Interviewer: An exposed phenylalanine sits beside a loop, at one end of a site made mostly of strands. The target is an outer membrane protein assembly factor BamE domain-containing protein from Planctomycetota.

Its sequence is: MSQIKNLLLLCCLLLFTGCGNPITKDNYSEIKTGMTIDEVESILGTGTEQASSDASFGGISIDMKSMVWQDEEKIISITFSHDKVQSKSQIGL

The starting design, a 78-residue helical minibinder, is: SSLRQQIIDANENNVNNPLDFLAKFIDYIIDKFLKEGGDDVLKKIADAIDAATKVVQKIIDAQTKEAKAWLKKVDDSQ

Co-folded model of the target and the binder:
């Protein structure tokens, strides 16, 4: 009984041994225009919203959001239009 | 300095400029409303451009403020 529980706990811990810093040049390079916010966060981890703004006029709408990922001296900033990547920038990678 | 070079390198690696997006979106606004026409079409176009510009400007201002705060944080730590 306890040996089986200990083995299952060890297996769960081993599944997490590959943790690393997601704020990297390689991960930044994977971000493409048209990716959703959820897809970006699957690559970079949870980001912080810096601003959001929207307007609608005559059947036309514009919706923009800026999100940031920061780790020490590294920062990634991504602008989304209608929840899809429109632009990306980085400093320190 | 190395910090200034990092900022220059970041600009060279950026994808799509929000101002380029705004310019294309303004062309779309003009084309769409001119095709629809109507008595107040020029006012509708002007109001739509103003609203879209304010949306994009708010995003750029927030990004600029964040970049300046980050640069100050790095500079103060040296």
């Amino acid at each position: 009984m306890s040996q089986i529980k200990n083995l299952l706990l060890l297996c769960c811990l081993l599944l997490f041994t590959g943790c690393g810093n997601p704020i990297t040049k390689d991960n930044y390079s994977e971000i493409k225009t048209g990716m959703t916010i959820d897809e970006v966060e699957s690559i970079l981890g949870t980001g912080t919203e810096q601003a959001s703004s929207d307007a609608s006029f005559g059947g036309i709408s514009i919706d923009m959001k800026s999100m940031v990922w920061q780790d020490e001296e590294k920062i990634i900033s991504i602008t989304f239009s209608h929840d899809k990547v429109q632009s990306k920038s980085q400093i320190g990678l | 300095s190395s910090l200034r070079q990092q900022i220059i390198d970041a600009n060279e690696n950026n994808v799509n400029n929000p101002l380029d997006f705004l310019a294309k979106f303004i062309d779309y606004i003009i084309d769409k409303f001119l095709k629809e026409g109507g008595d107040d079409v020029l006012k509708k176009i002007a109001d739509a451009i103003d609203a879209a510009t304010k949306v994009v400007q708010k995003i750029i201002d927030a990004q600029t403020k964040e970049a300046k705060a980050w640069l100050k944080k790095v500079d103060d730590s040296q």

Designer: Every verdict on binding here, like every structure, comes from a computed interface rather than a measurement.

Interviewer: Binder V55 rests on target S53, D54, I62 and M64, V56 shares M64, and Q6 has no steady partner. Does Q6I/V55K/V56M help or harm?

Designer: It harms predicted binding badly, leaving no reliable pose. Burying lysine against hydrophobic side chains is a plausible cause, though it isn't isolated.

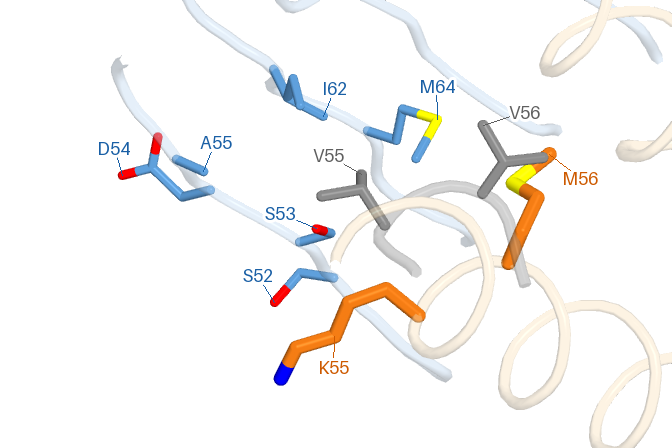
V55K and V56M near target I62 and M64, with old side chains gray, new ones orange and target residues blue. In every panel, a dashed line is a polar contact in that particular model; only those that persist from model to model count as bonds in the text.

Interviewer: Binder E36 grazes target G58, while I59 lies against target A51, M64 and K65. E36D/I59Q binds about as well as the running best: true or false?

Designer: False; it is predicted to bind far worse, and its placement is uncertain. I suspect polar glutamine suits that greasy patch poorly.

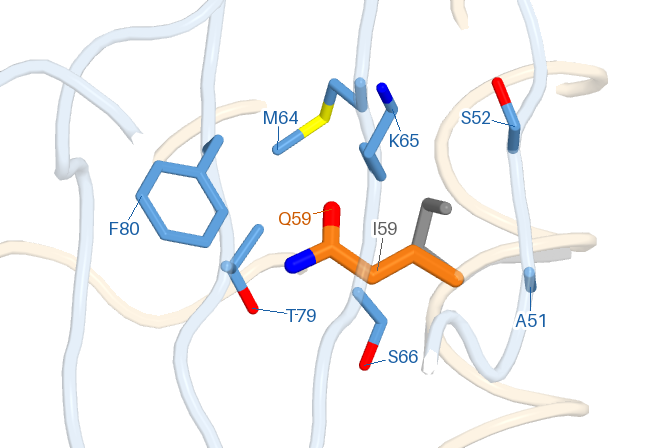
I59Q laid onto the earlier pose, near target A51, M64 and K65.

Interviewer: Binder N16 brushes target Q86 and S87. Does N16S loosen the hold?

Designer: No, the modelled hold is about the same. Serine skims those residues and target K88, suggesting a peripheral position. The mutation isn't kept.

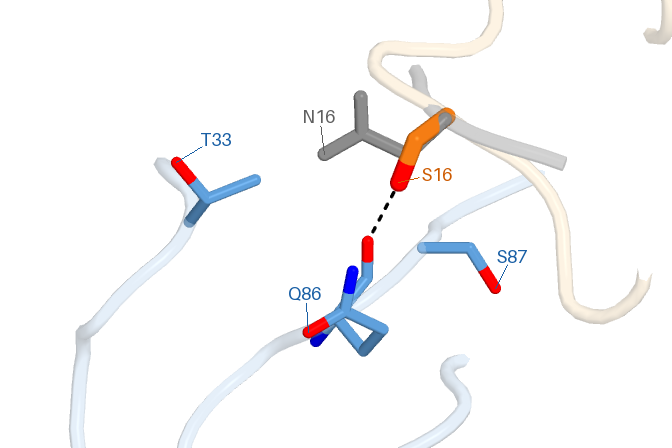
N16S beside target Q86 and S87.

Interviewer: N16S/I59N/Q63W revisits two positions and replaces Q63, which hydrogen-bonds to target T79. Does it at least match the running best?

Designer: No, the prediction falls far short, with no dependable pose. Since N16S alone is neutral, suspicion falls on another polar replacement for I59, or on the bulky tryptophan.

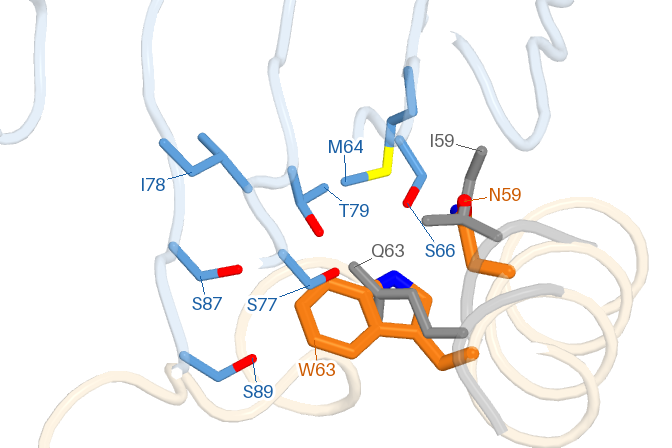
Q63W and I59N laid onto the earlier pose, near target M64, S66 and T79.

Interviewer: Binder A10 grazes target Q90 and I91, L42 has no steady contact, and W70 lies on target E73, I75 and I91. Does A10S/L42E/W70R help or harm?

Designer: It helps greatly in the prediction and becomes the running best. S10 hydrogen-bonds to target S89 and meets I91, while R70 retains target I75. Binder Q6 and N13 gain bonds to the target backbone at G92 and K88, and I7 reaches target I91, although V15 and E66 lose some packing. The first helix seems to settle along that strand, but no single mutation can be credited.

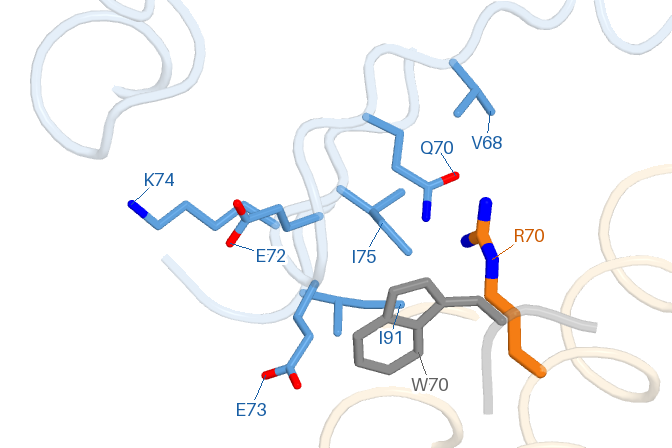
W70R near target E73, I75 and I91.

Interviewer: Binder Y28 touches target I60, and A48 touches that exposed phenylalanine, target F57. Y28T/A48F leaves binding about equal: true or false?

Designer: False; computed binding is far worse, with no trustworthy pose. A large ring at position 48 may crowd target F57.

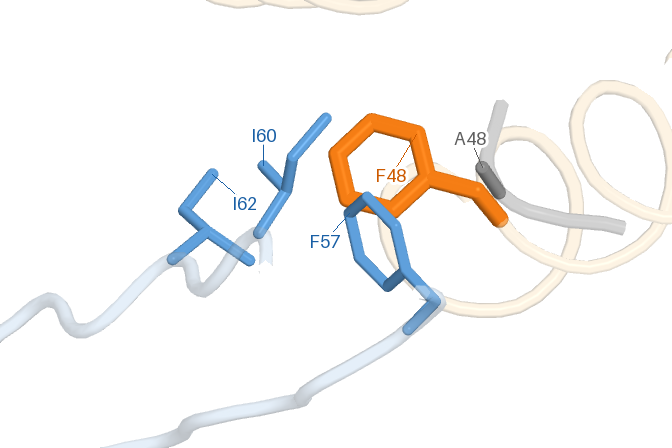
A48F laid onto the earlier pose, near target F57, I60 and I62.

Interviewer: The binder's A51 also meets target F57. Does A51K reduce the hold?

Designer: Yes, the predicted hold drops sharply. Lysine still touches F57, but binder Q6, I7 and S10 lose their links to target G92, I91 and S89. The longer side chain may shift the whole binder.

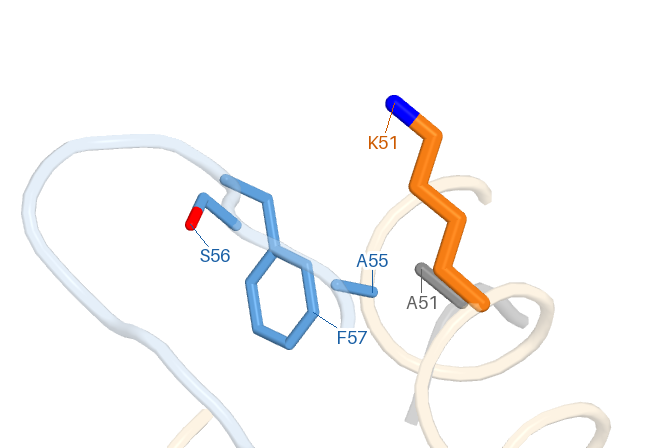
Binder A51K beside target F57.

Interviewer: Binder Q6 bonds to target G92, F25 covers target F57, I60 and I62, and K32 shares I60. Is Q6I/F25Y/K32M at least as good as the running best?

Designer: No, it is predicted to fall far short and cannot be placed reliably. Isoleucine cannot make glutamine's hydrogen bond, which may contribute.

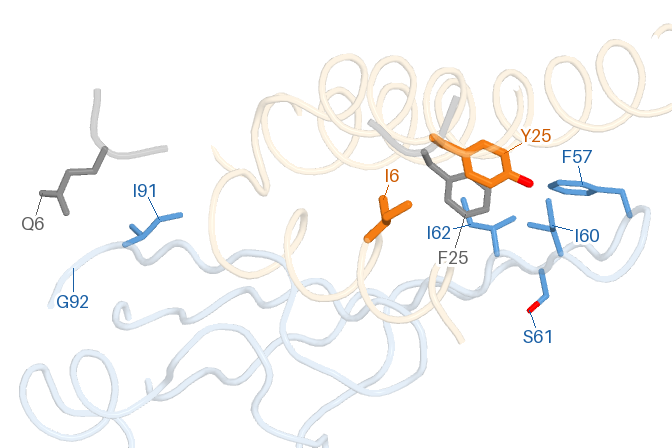
F25Y and Q6I laid onto the earlier pose, near target F57, I62 and G92.

Interviewer: Binder S10 and N14 both bond to target S89. Does S10H/N14S/F25V, which also shrinks F25, help or harm?

Designer: It harms modelled binding severely, and no clear pose emerges. Disturbing those bonds could explain it, but the three effects can't be separated.

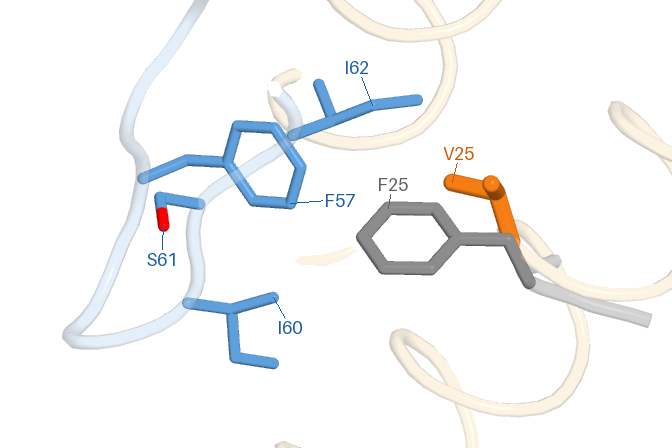
F25V laid onto the earlier pose, near target F57, I60 and I62.

Interviewer: S10Q/V56W/R70M changes residues touching target S89, M64 and I75, respectively. Binding stays about equal: true or false?

Designer: False; it is expected to be far worse. Q10 and W56 keep their predecessors' contacts, but M70 only skims the target, and binder F33 leaves target F57. These shifts don't clearly explain so large a drop.

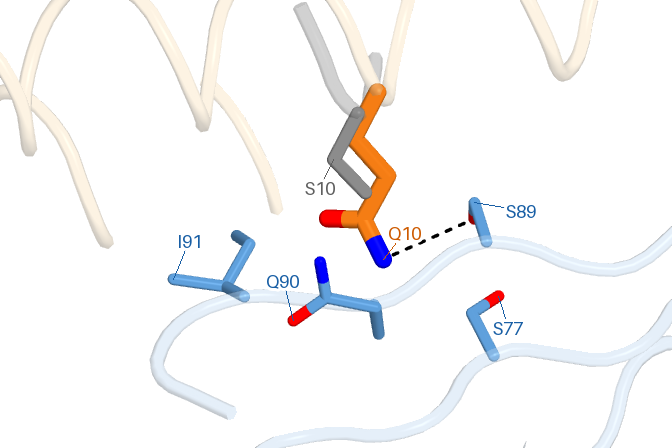
S10Q beside target S89 and I91.

Interviewer: Binder I7 leans on target I91. Does I7L weaken the hold?

Designer: Yes, greatly, in the prediction. Leucine still meets I91, but binder Q6, S10 and N13 lose their hydrogen bonds. Side-chain branching apparently matters for seating this helix.

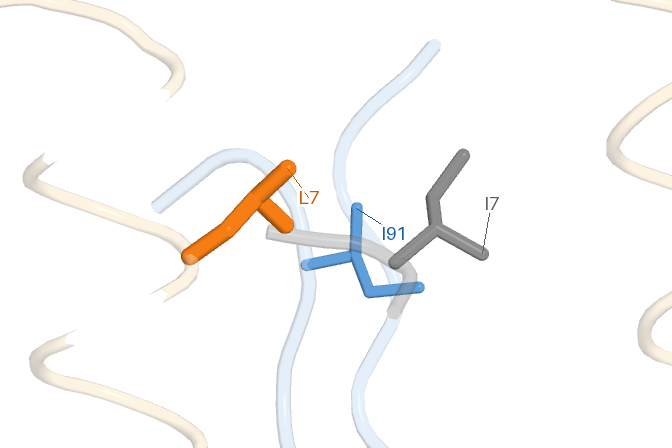
I7L beside target I91, with the old binder laid onto the new pose.

Interviewer: Binder N14 bonds to target S89, and A48 touches target F57. I need at least the running best's binding. Does N14Q/A48G clear that bar?

Designer: Yes, it is predicted to surpass it, and both mutations carry forward. Q14 bonds to target S77, while G48 hardly reaches F57. Binder F25 also leaves F57, and N13 loses target K88 and S89. Glutamine's longer reach may help, though neither mutation appears alone.

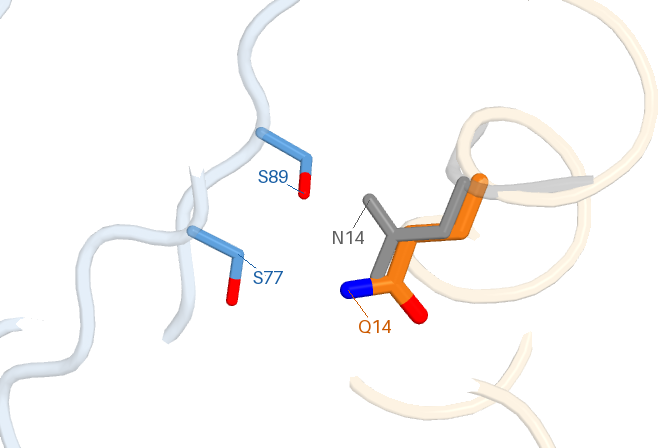
N14Q near target S77 and S89.

Interviewer: Binder F21 nestles among target I62, M64, S81 and Q86. S10N/F21Y/A51K changes it along with partners of target S89 and F57. Help or harm?

Designer: Harm, by the prediction. All three keep their contacts and Y21 adds a bond to target S81, but binder Q63 loses target S66. A51K, damaging by itself earlier, is a reasonable suspect.

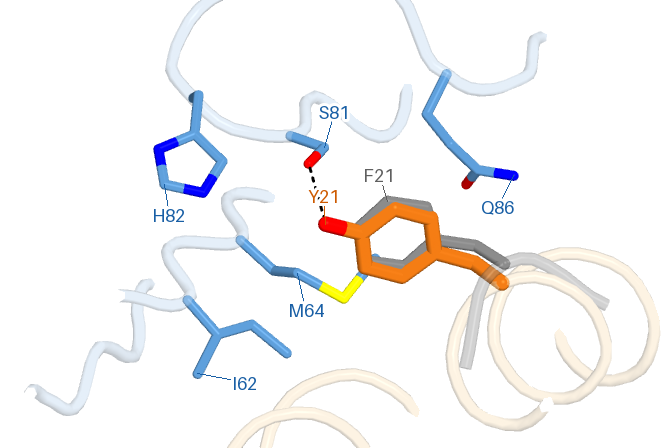
F21Y among target I62, M64, S81 and Q86.

Interviewer: Binder Q6 and K58 bond to the target backbone at G92 and S52, and A52 touches target I62. Q6S/A52V/K58Q binds about equally: true or false?

Designer: False; predicted binding is far worse, without a settled pose. Shorter side chains may miss those backbone bonds, or valine may crowd I62.

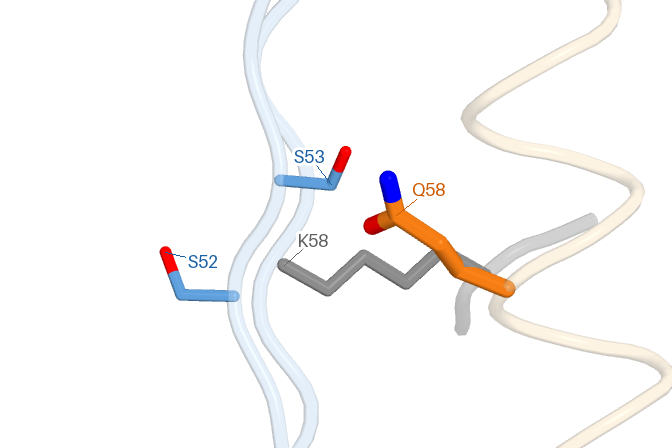
K58Q laid onto the earlier pose, near target S52 and S53.

Interviewer: F21I/I29V/K32Y replaces the ring over target I62 and M64, plus residues on target F57 and I60. Does it reduce the hold?

Designer: Yes, the computed hold is much weaker. Y32 stays on target I60, but I21 keeps only target Q86, and V29 has no steady partner. The smaller side chains probably leave the hydrophobic patch underfilled.

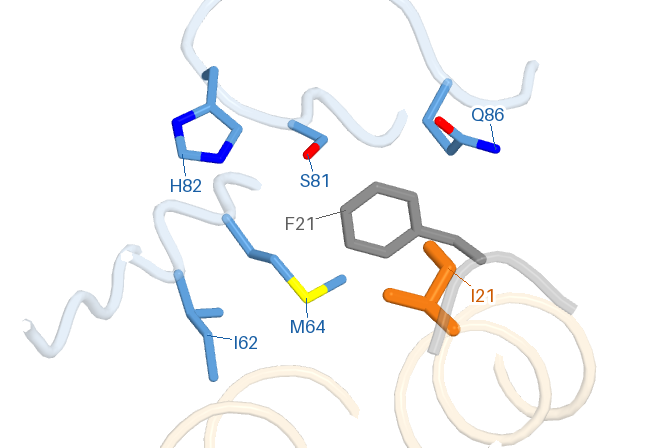
F21I near target I62, M64 and Q86.

Interviewer: Binder Q14 bonds to target S77, and R70 touches target I75. Does the reversion Q14N/R70W at least match the running best?

Designer: No, this mutant is predicted to fall far short. N14 reaches target S89 and Q90, and W70 covers target I75 and I91, but binder Q6, I7 and S10 lose contacts. Tryptophan may compete with I7 for target I91.

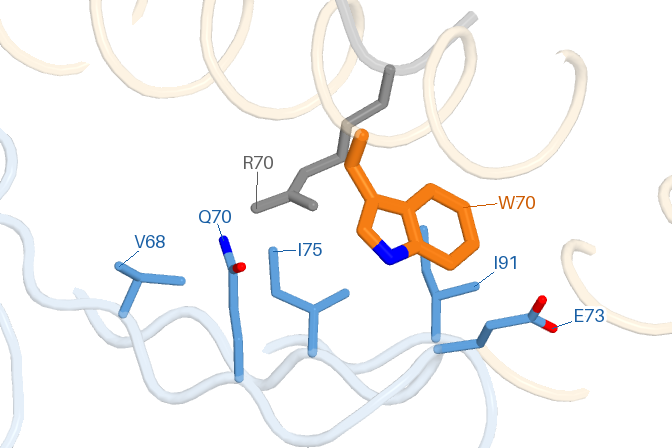
R70W near target I75 and I91.

Interviewer: Binder P18 lightly touches target M64 and Q86. Does P18N help or harm?

Designer: It helps predicted binding and is kept. N18 only brushes target M64 and T79, and binder Q14 loses its bond to target S77, so contacts don't explain the gain. Removing proline may relax the helix.

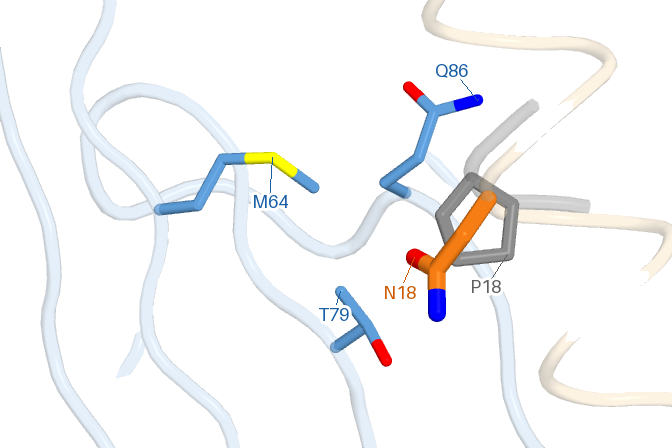
P18N near target M64, T79 and Q86.

Interviewer: Binder F25 covers target I60 and I62, Y28 shares I60, and G48 grazes target F57. F25E/Y28K/G48A binds about equally: true or false?

Designer: True, as modelled, and the mutant isn't kept. E25 retains target I62, K28 skims I60, and A48 regains F57. Those two aromatic rings seem dispensable, at least in this combination.

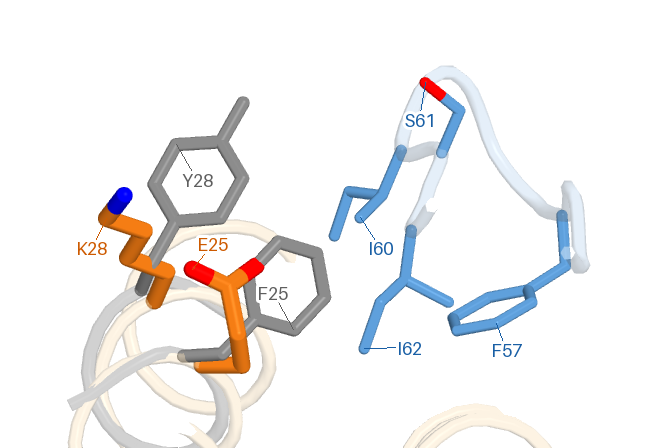
F25E and Y28K near target I60 and I62.

Interviewer: Which design is best overall?

Designer: The one carrying A10S/N14Q/P18N/L42E/A48G/W70R, with a confidently modelled interface and far better predicted binding than the start.

Its sequence is: SSLRQQIIDSNENQVNNNLDFLAKFIDYIIDKFLKEGGDDVEKKIADGIDAATKVVQKIIDAQTKEAKARLKKVDDSQ

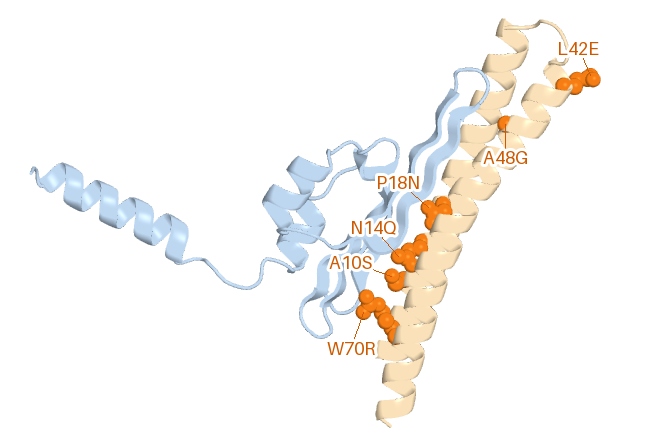
The final complex, with the target pale blue, the binder pale orange and side chains that differ from the start as orange spheres.

Interviewer: What does this target want from a binder?

Designer: The predictions favor hydrophobic cover over target F57, I60, I62 and M64, supplied by aromatic F21 and F33 and aliphatic I29, V55, V56 and I59. They also favor a well-seated first helix, with isoleucine at binder position 7 against target I91, and polar Q6, S10, N13 and Q14 bonding along target K88 to G92. On the second helix, K58 bonds to target S52, Q63 to target S66 and T79, and R70 to the target's Q70.

They favor small residues at binder positions 48 and 51, and asparagine over proline at 18. Avoid leucine at 7 and lysine at 51. Polar residues at 55 or 59, a smaller side chain at 21 and tryptophan at 70 also look unfavorable, though that evidence comes from combined mutations.